The target is a glutaredoxin from Gammaproteobacteria, a member of a family of small proteins that carry out thiol-disulfide exchange. The site is mostly helical, with a few adjoining loops. It combines an arginine-bearing stretch, some aromatic and aliphatic surface, and an acidic stretch.

Target sequence: MTDSDNNNAPAAGIVMYESNWCGFCRAARRLLQSKGWEYESRMVDGDAALRSEMQERSGRTSVPQIFFGDQHIGGFDDMAALESDGELDDAYASIK

The starting design is an 88-residue minibinder that meets the site with its first and third helices: DEDDAVDETADSPVEFVSILGKLAMRQLRRARGGATRLLNRKVRKIFELIDVIKKAEGKLSDKEMDRLIDRLFDLVVELIKAIAAKKQ

This is the structural model for those sequences.
């Protein structure tokens, strides 16, 4: 049975703050796609409120910034390190 | 078409691929089982494509350059996943 609860659509649980032209954002997207994980994109280009939101949540000013639920993963370098260490799947499972 | 018209490569393609090359080396150094012949070959293919992209700068359309850079992203992701597989 592939239809789970139709009242309770699965939240992706992943948020990525990114910009329109951002090489590391494209790399992060490809890594998430390779895992089959959906995410919510928050484009900070020309959006001071979103940029402030990112800075408040992450303590950082650069894109990308990736969150698994409430857990701040960091930028692409940080997510790649978790994947290389074999820890990214566990971080993803912790959202659920 | 001015300085605020961000093309698909906001920085120059050469700068972006140089940064990706440094990231690939950083990931190789993170391999806990040490760099293997296989991982070194994956890194070598990454740098070979970087060379192609640098030599093509100014000679290809933005879309053609994006296709090469996308291929480079695929190779970098393949390296990262290969390193993760050796963690087991």
């Amino acid at each position: 049975m592939t239809d789970s609860d139709n009242n309770n659509a699965p939240a992706a649980g992943i948020v990525m703050y990114e910009s329109n032209w951002c090489g590391f954002c494209r790399a992060a997207r490809r890594l998430l796609q390779s895992k089959g994980w959906e995410y919510e994109s928050r484009m900070v280009d020309g959006d001071a409120a979103l940029r402030s939101e990112m800075q408040e949540r992450s303590g950082r000013t650069s894109v990308p910034q990736i969150f698994f639920g409430d857990q701040h993963i960091g930028g692409f370098d940080d997510m790649a390190a978790l994947e290389s260490d074999g820890e990214l799947d566990d971080a993803y499972a912790s959202i659920k | 078409d001015e300085d605020d018209a961000v093309d698909e490569t906001a920085d120059s393609p050469v700068e972006f691929v140089s940064i990706l090359g440094k990231l690939a080396m950083r990931q190789l150094r993170r391999a806990r089982g040490g760099a293997t012949r296989l991982l070194n070959r994956k890194v070598r293919k990454i740098f070979e494509l970087i060379d192609v992209i640098k030599k093509a700068e100014g000679k290809l359309s933005d879309k053609e350059m994006d296709r090469l850079i996308d291929r480079l992203f695929d190779l970098v992701v393949e390296l990262i996943k290969a390193i993760a597989a050796k963690k087991q």

All structures and effects on binding described here come from computation, and none has been measured. Each candidate is made from, and compared with, the best design so far, called the baseline.

We begin with A10V, in a binder loop where the alanine has no lasting contact with the target. Computed binding stays about the same, and the substitution is not kept. The valine only grazes target W21, probably too lightly to matter.

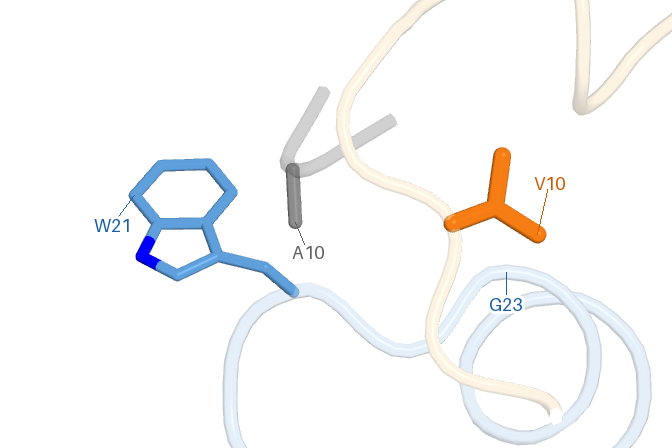
A10V near target W21 and G23, with the old binder laid onto the new pose, the old side chain in gray, the new one in orange and target residues in blue. Each close-up shows one of several predicted models, with close polar atoms joined by dashes; the text follows the consensus of the predictions, so the two can differ.

F16L changes a helix 1 residue that rests against target G23. The modelled interface is essentially unchanged, so F16 stays. Leucine lies against the same glycine, which suggests that this contact does not require an aromatic ring.

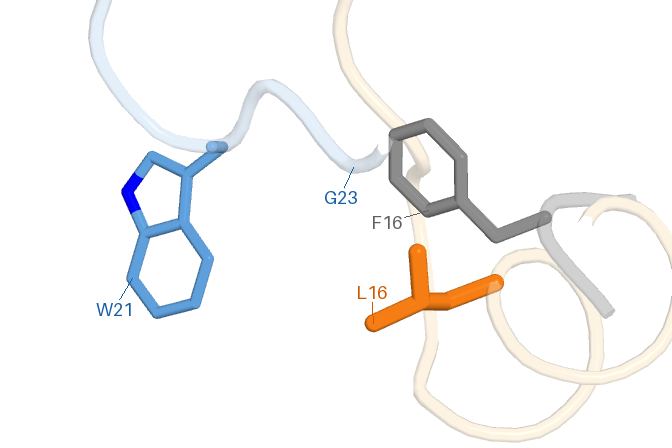
F16L with target W21 and G23.

In helix 3, I80L/A84L replaces an isoleucine touching target A80 and E83 and an alanine touching target E83 and S84. Computed binding goes down, and the baseline stands. The candidate cannot be placed reliably on the target, so we have no new contacts to read and cannot assign the loss to either leucine.

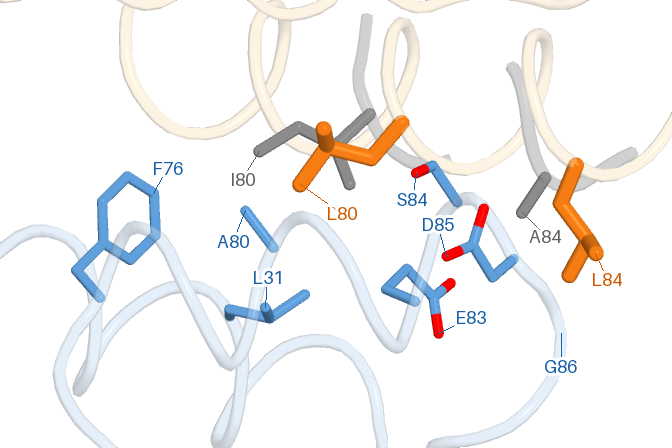
I80L/A84L with target residues including A80, E83 and S84.

F73W enlarges a helix 3 ring that lies across target G23, R26, A27 and R30. This is expected to reduce affinity and is set aside. No dependable binding geometry emerges, but one plausible reading is that the indole is too bulky to sit so close to the target helix.

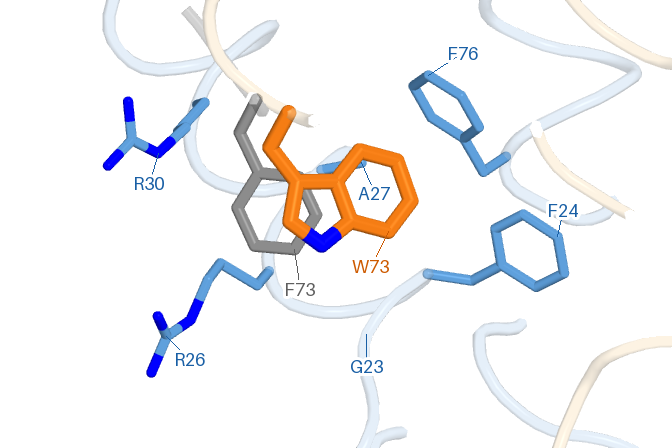
F73W with target residues including G23, R26, A27 and R30.

A84E puts an acid in place of the binder alanine beside target E83 and S84. The modelled interface deteriorates, and alanine is retained. The binder's placement is uncertain, so repulsion from target E83 and nearby acids is only an inference from the chemistry.

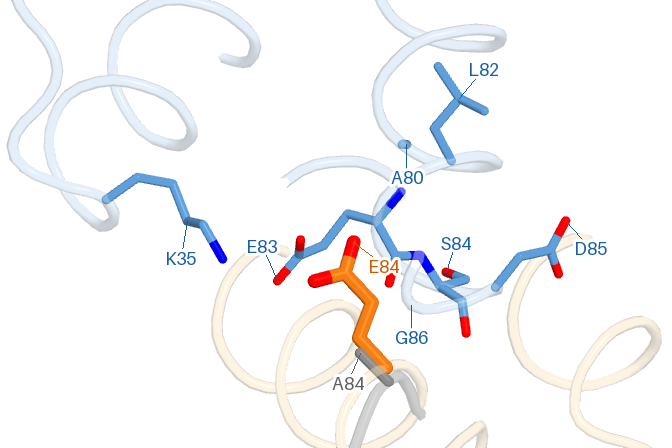
A84E laid onto the earlier design's pose, near target K35, E83, S84 and D85.

With I80S, a small polar residue replaces the binder isoleucine that meets target A80 and E83. Computed binding falls, leaving the baseline as it is, and there is no trustworthy pose to inspect. Serine offers much less nonpolar surface, so lost packing is a reasonable guess.

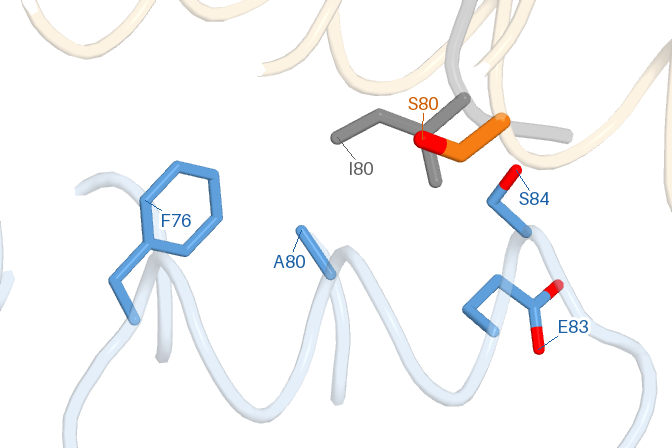
I80S with target F76, A80, E83 and S84.

D7L/D66W removes two binder acids: D7, a loop residue without a regular partner, and D66 in helix 3, which forms a salt bridge with target R26. The pair is expected to reduce affinity and is dropped. The bound arrangement is unresolved. Losing the salt bridge could contribute, although the two substitutions are not separated here.

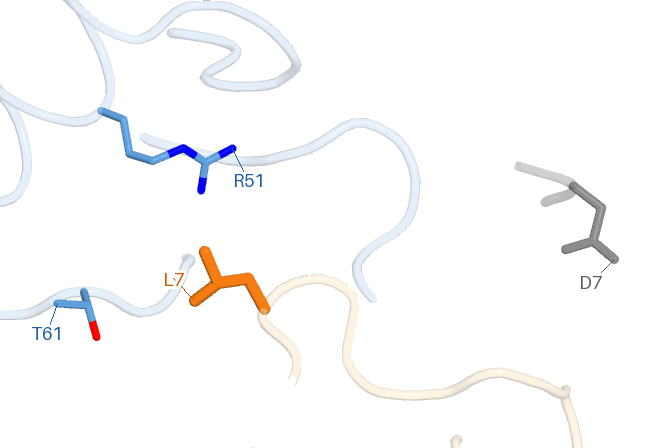
D7L laid onto the earlier design's pose, with target R51 and T61.

V77I adds a methylene group to a helix 3 residue lying against target R30 and L31. Computed binding goes up, and this candidate becomes the baseline. Isoleucine keeps the same partners, while binder K81, a turn away, gains a hydrogen bond to target S34. The larger side chain probably fills the space better while preserving valine's beta branching.

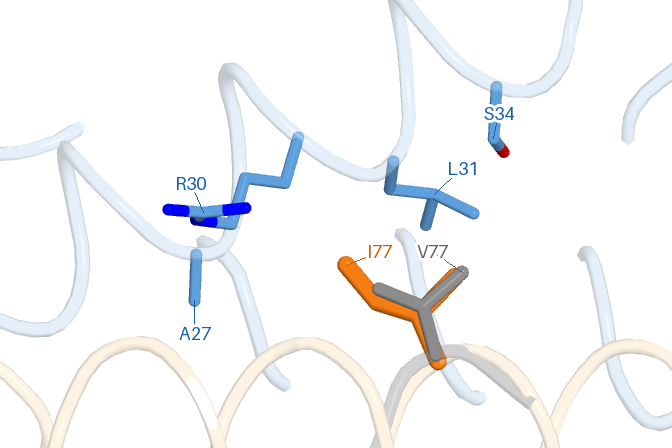
V77I with target A27, R30, L31 and S34.

R30N/A84R alters both contacting helices. Binder R30 touches target A81, S84 and D85 and forms a salt bridge with that aspartate, while binder A84 adjoins target E83 and S84. The modelled interface deteriorates, so neither substitution is carried forward. N30 has no persistent contact. R84 lies against target E83, S84 and G86 and makes salt bridges with E83 and D89, though it also approaches the positive K35. The loss at position 30 may outweigh these new bridges, but the paired change cannot establish that.

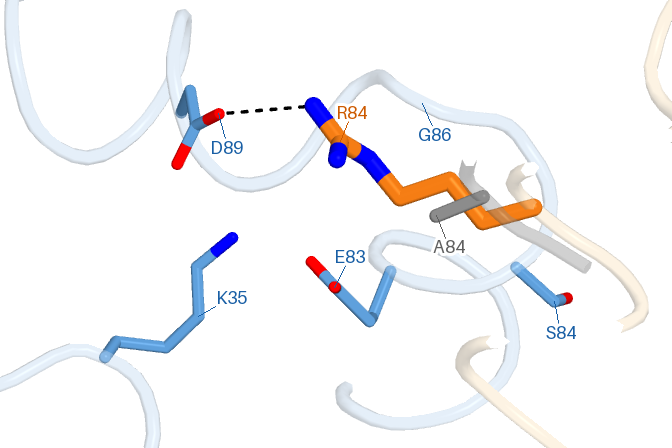
A84R with target K35, E83, S84, G86 and D89.

I19K introduces a charge in helix 1, where isoleucine leans on target F24. Computed binding rises sharply, and K19 joins the baseline. The lysine still leans on F24 and shows no salt bridge, so the contacts do not explain so large a gain. Lysine can lay its methylene groups on a ring and attract the ring face with its charge, but such a role here is conjecture.

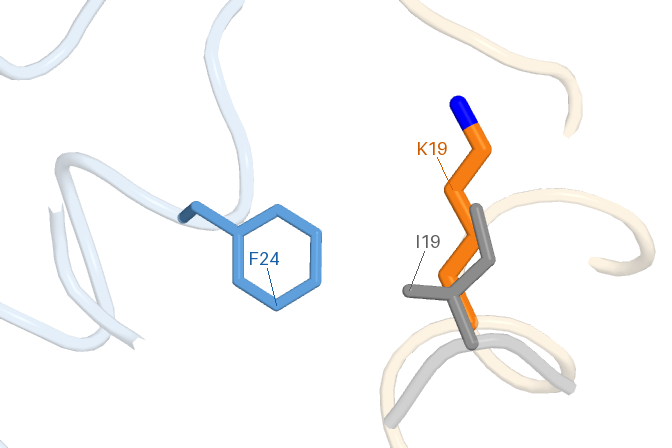
I19K with target F24.

D66Y exchanges the binder aspartate paired with target R26 for an aromatic residue. Affinity is expected to drop, and D66 remains. Tyrosine still touches the arginine, but the salt bridge is gone. Packing alone seems a poor replacement for a complementary charge here, in keeping with the earlier candidate containing D66W.

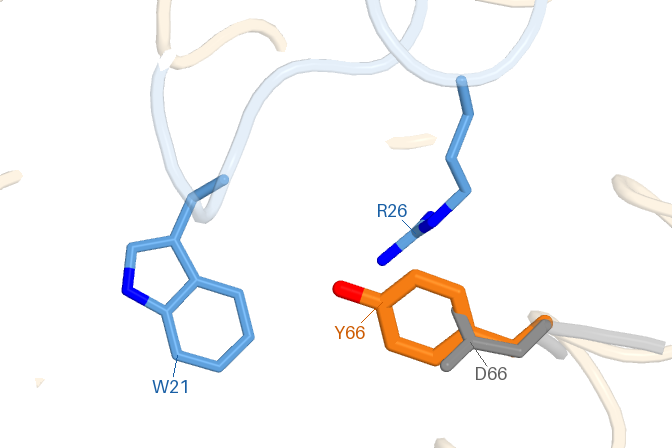
D66Y with target W21 and R26.

I83R replaces a helix 3 isoleucine in contact with target S84. The modelled interface deteriorates severely, and the candidate is discarded. Locally the arginine looks well served: it touches target S84, hydrogen bonds to its side chain and backbone, and pairs with target D85. Elsewhere, however, binder Q27, R30 and D70 lose their packing against target A80, A81 and R30, respectively. Accommodating the arginine may shift the binder, which is why a substitution must be judged across the whole interface.

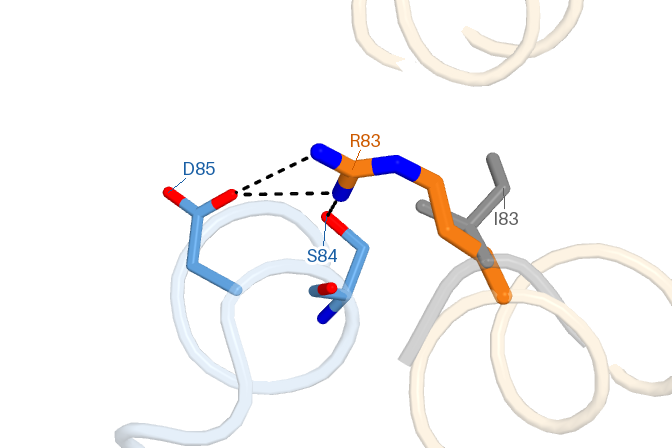
I83R with target S84 and D85.

F73I returns to the binder ring spanning target G23, R26, A27 and R30. The substitution is expected to enhance affinity and is adopted. Isoleucine gives up G23 but holds the other partners, and binder loop residue E8 now settles against target F24 and G75 and hydrogen bonds to the backbone of F76. Taken with F73W, this suggests that less bulk at position 73 lets the binder seat better.

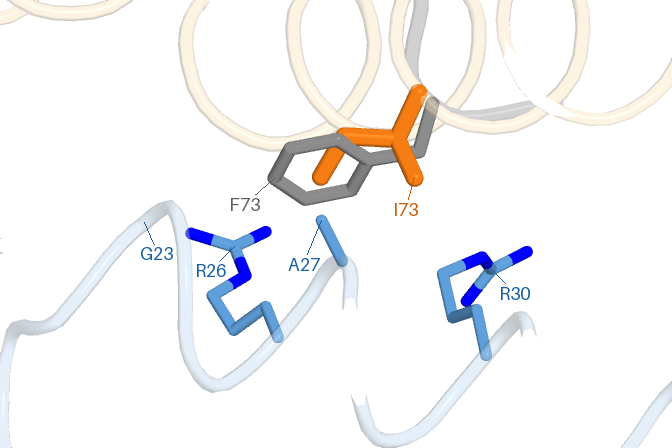
F73I with target G23, R26, A27 and R30.

D4E lengthens a binder loop acid that sits near the similarly charged target D78. Computed binding hardly moves, so the baseline keeps D4. The glutamate has no settled partner, while binder V6 gains a backbone hydrogen bond to target D77 and binder I80 reaches target S84. These adjustments apparently add little overall.

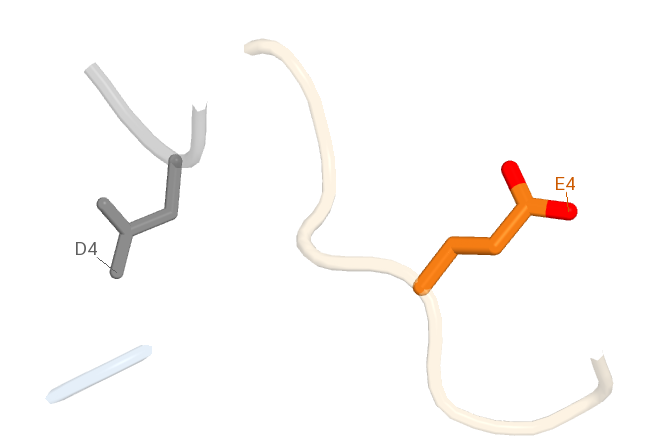
D4E with the old binder laid onto the new pose and no target residue close enough to draw.

A84K/K87N changes the end of helix 3, where A84 now touches target S84 and K87 lies against target D85 in a salt bridge. The modelled interface improves, and both substitutions enter the baseline. K84 contacts target E83, S84 and G86 and bridges to E83 and D89, despite the nearby K35. N87 hydrogen bonds to the backbone of target S84. Binder I80 also gains contact with that serine, and binder K81 pairs with target E83 while coming close to K35. A better match to the acidic patch is the likely reason, though neither substitution can be credited alone.

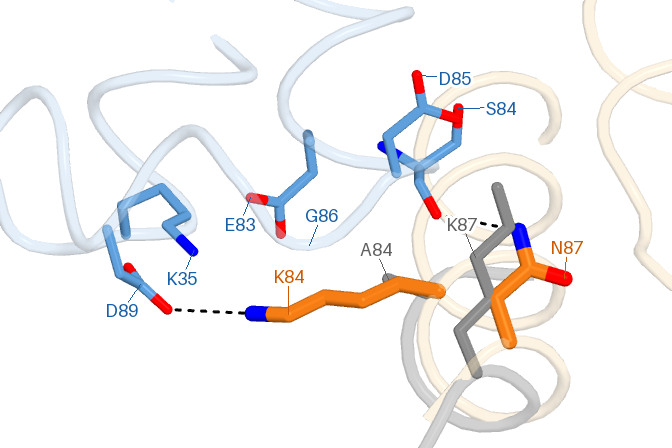
A84K/K87N with target K35, E83, S84, D85, G86 and D89.

D3L makes a binder loop position hydrophobic, replacing an aspartate that does not consistently meet the target. Predicted affinity is about level, and D3 is left in place. Leucine finds no stable partner either, which probably accounts for the indifference.

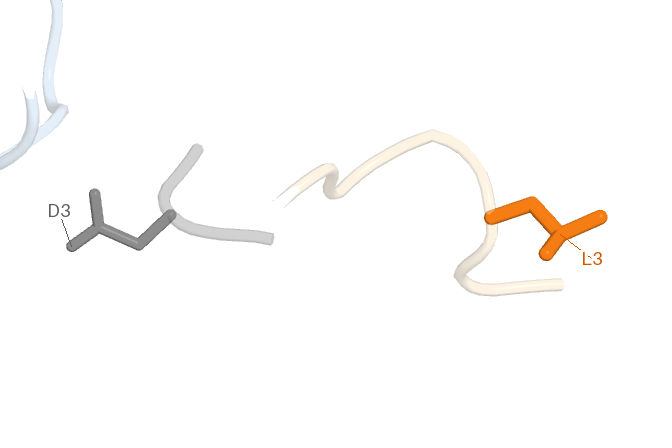
D3L with the old binder laid onto the new pose and no target residue near enough to show.

The best design overall is I19K/F73I/V77I/A84K/K87N. Its computed binding is far above that of the starting design, and its interface is predicted with confidence.

Final sequence: DEDDAVDETADSPVEFVSKLGKLAMRQLRRARGGATRLLNRKVRKIFELIDVIKKAEGKLSDKEMDRLIDRLIDLVIELIKAIKAKNQ

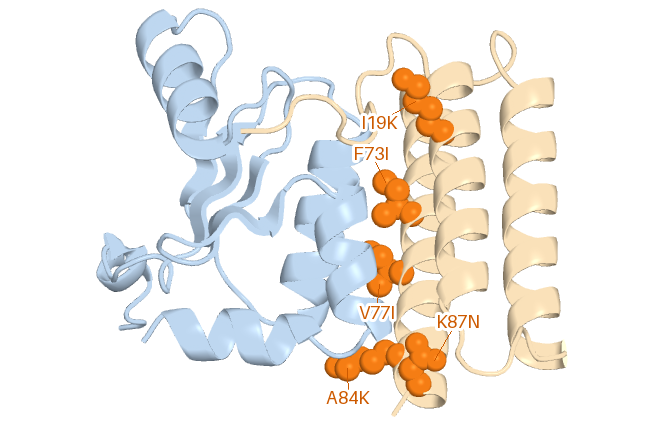
The final complex, with the target in pale blue, the binder in pale orange and the side chains that differ from the start as orange spheres.

For this target, the predictions favor a third helix whose chemistry follows the surface beneath it. Acids at binder positions 66, 70 and 74 meet target R26 and R30. Medium-sized, branched hydrophobic residues supply the packing, with isoleucine at 73, 77, 80 and 83. Toward the helix end, lysines at 81 and 84 face the acidic patch of target E83 and D89, accompanied by asparagine at 87.

On helix 1, the strongest predicted preference is for lysine over isoleucine at 19, against target F24, while position 16 accepts phenylalanine or leucine. Binder L23 covers target F76 and D77, binder Q27 hydrogen bonds to target S84, and binder R26 and R30 pair with target D77 and D85. In the binder's N-terminal loop, E8 reaches the target backbone, but the substitutions tried at 3, 4 and 10 make little difference.

The predictions argue against tryptophan at binder position 73, serine at 80, glutamate at 84, an aromatic residue in place of the acid at 66 and, most strongly, arginine at 83, whose new polar contacts come with a loss of packing elsewhere.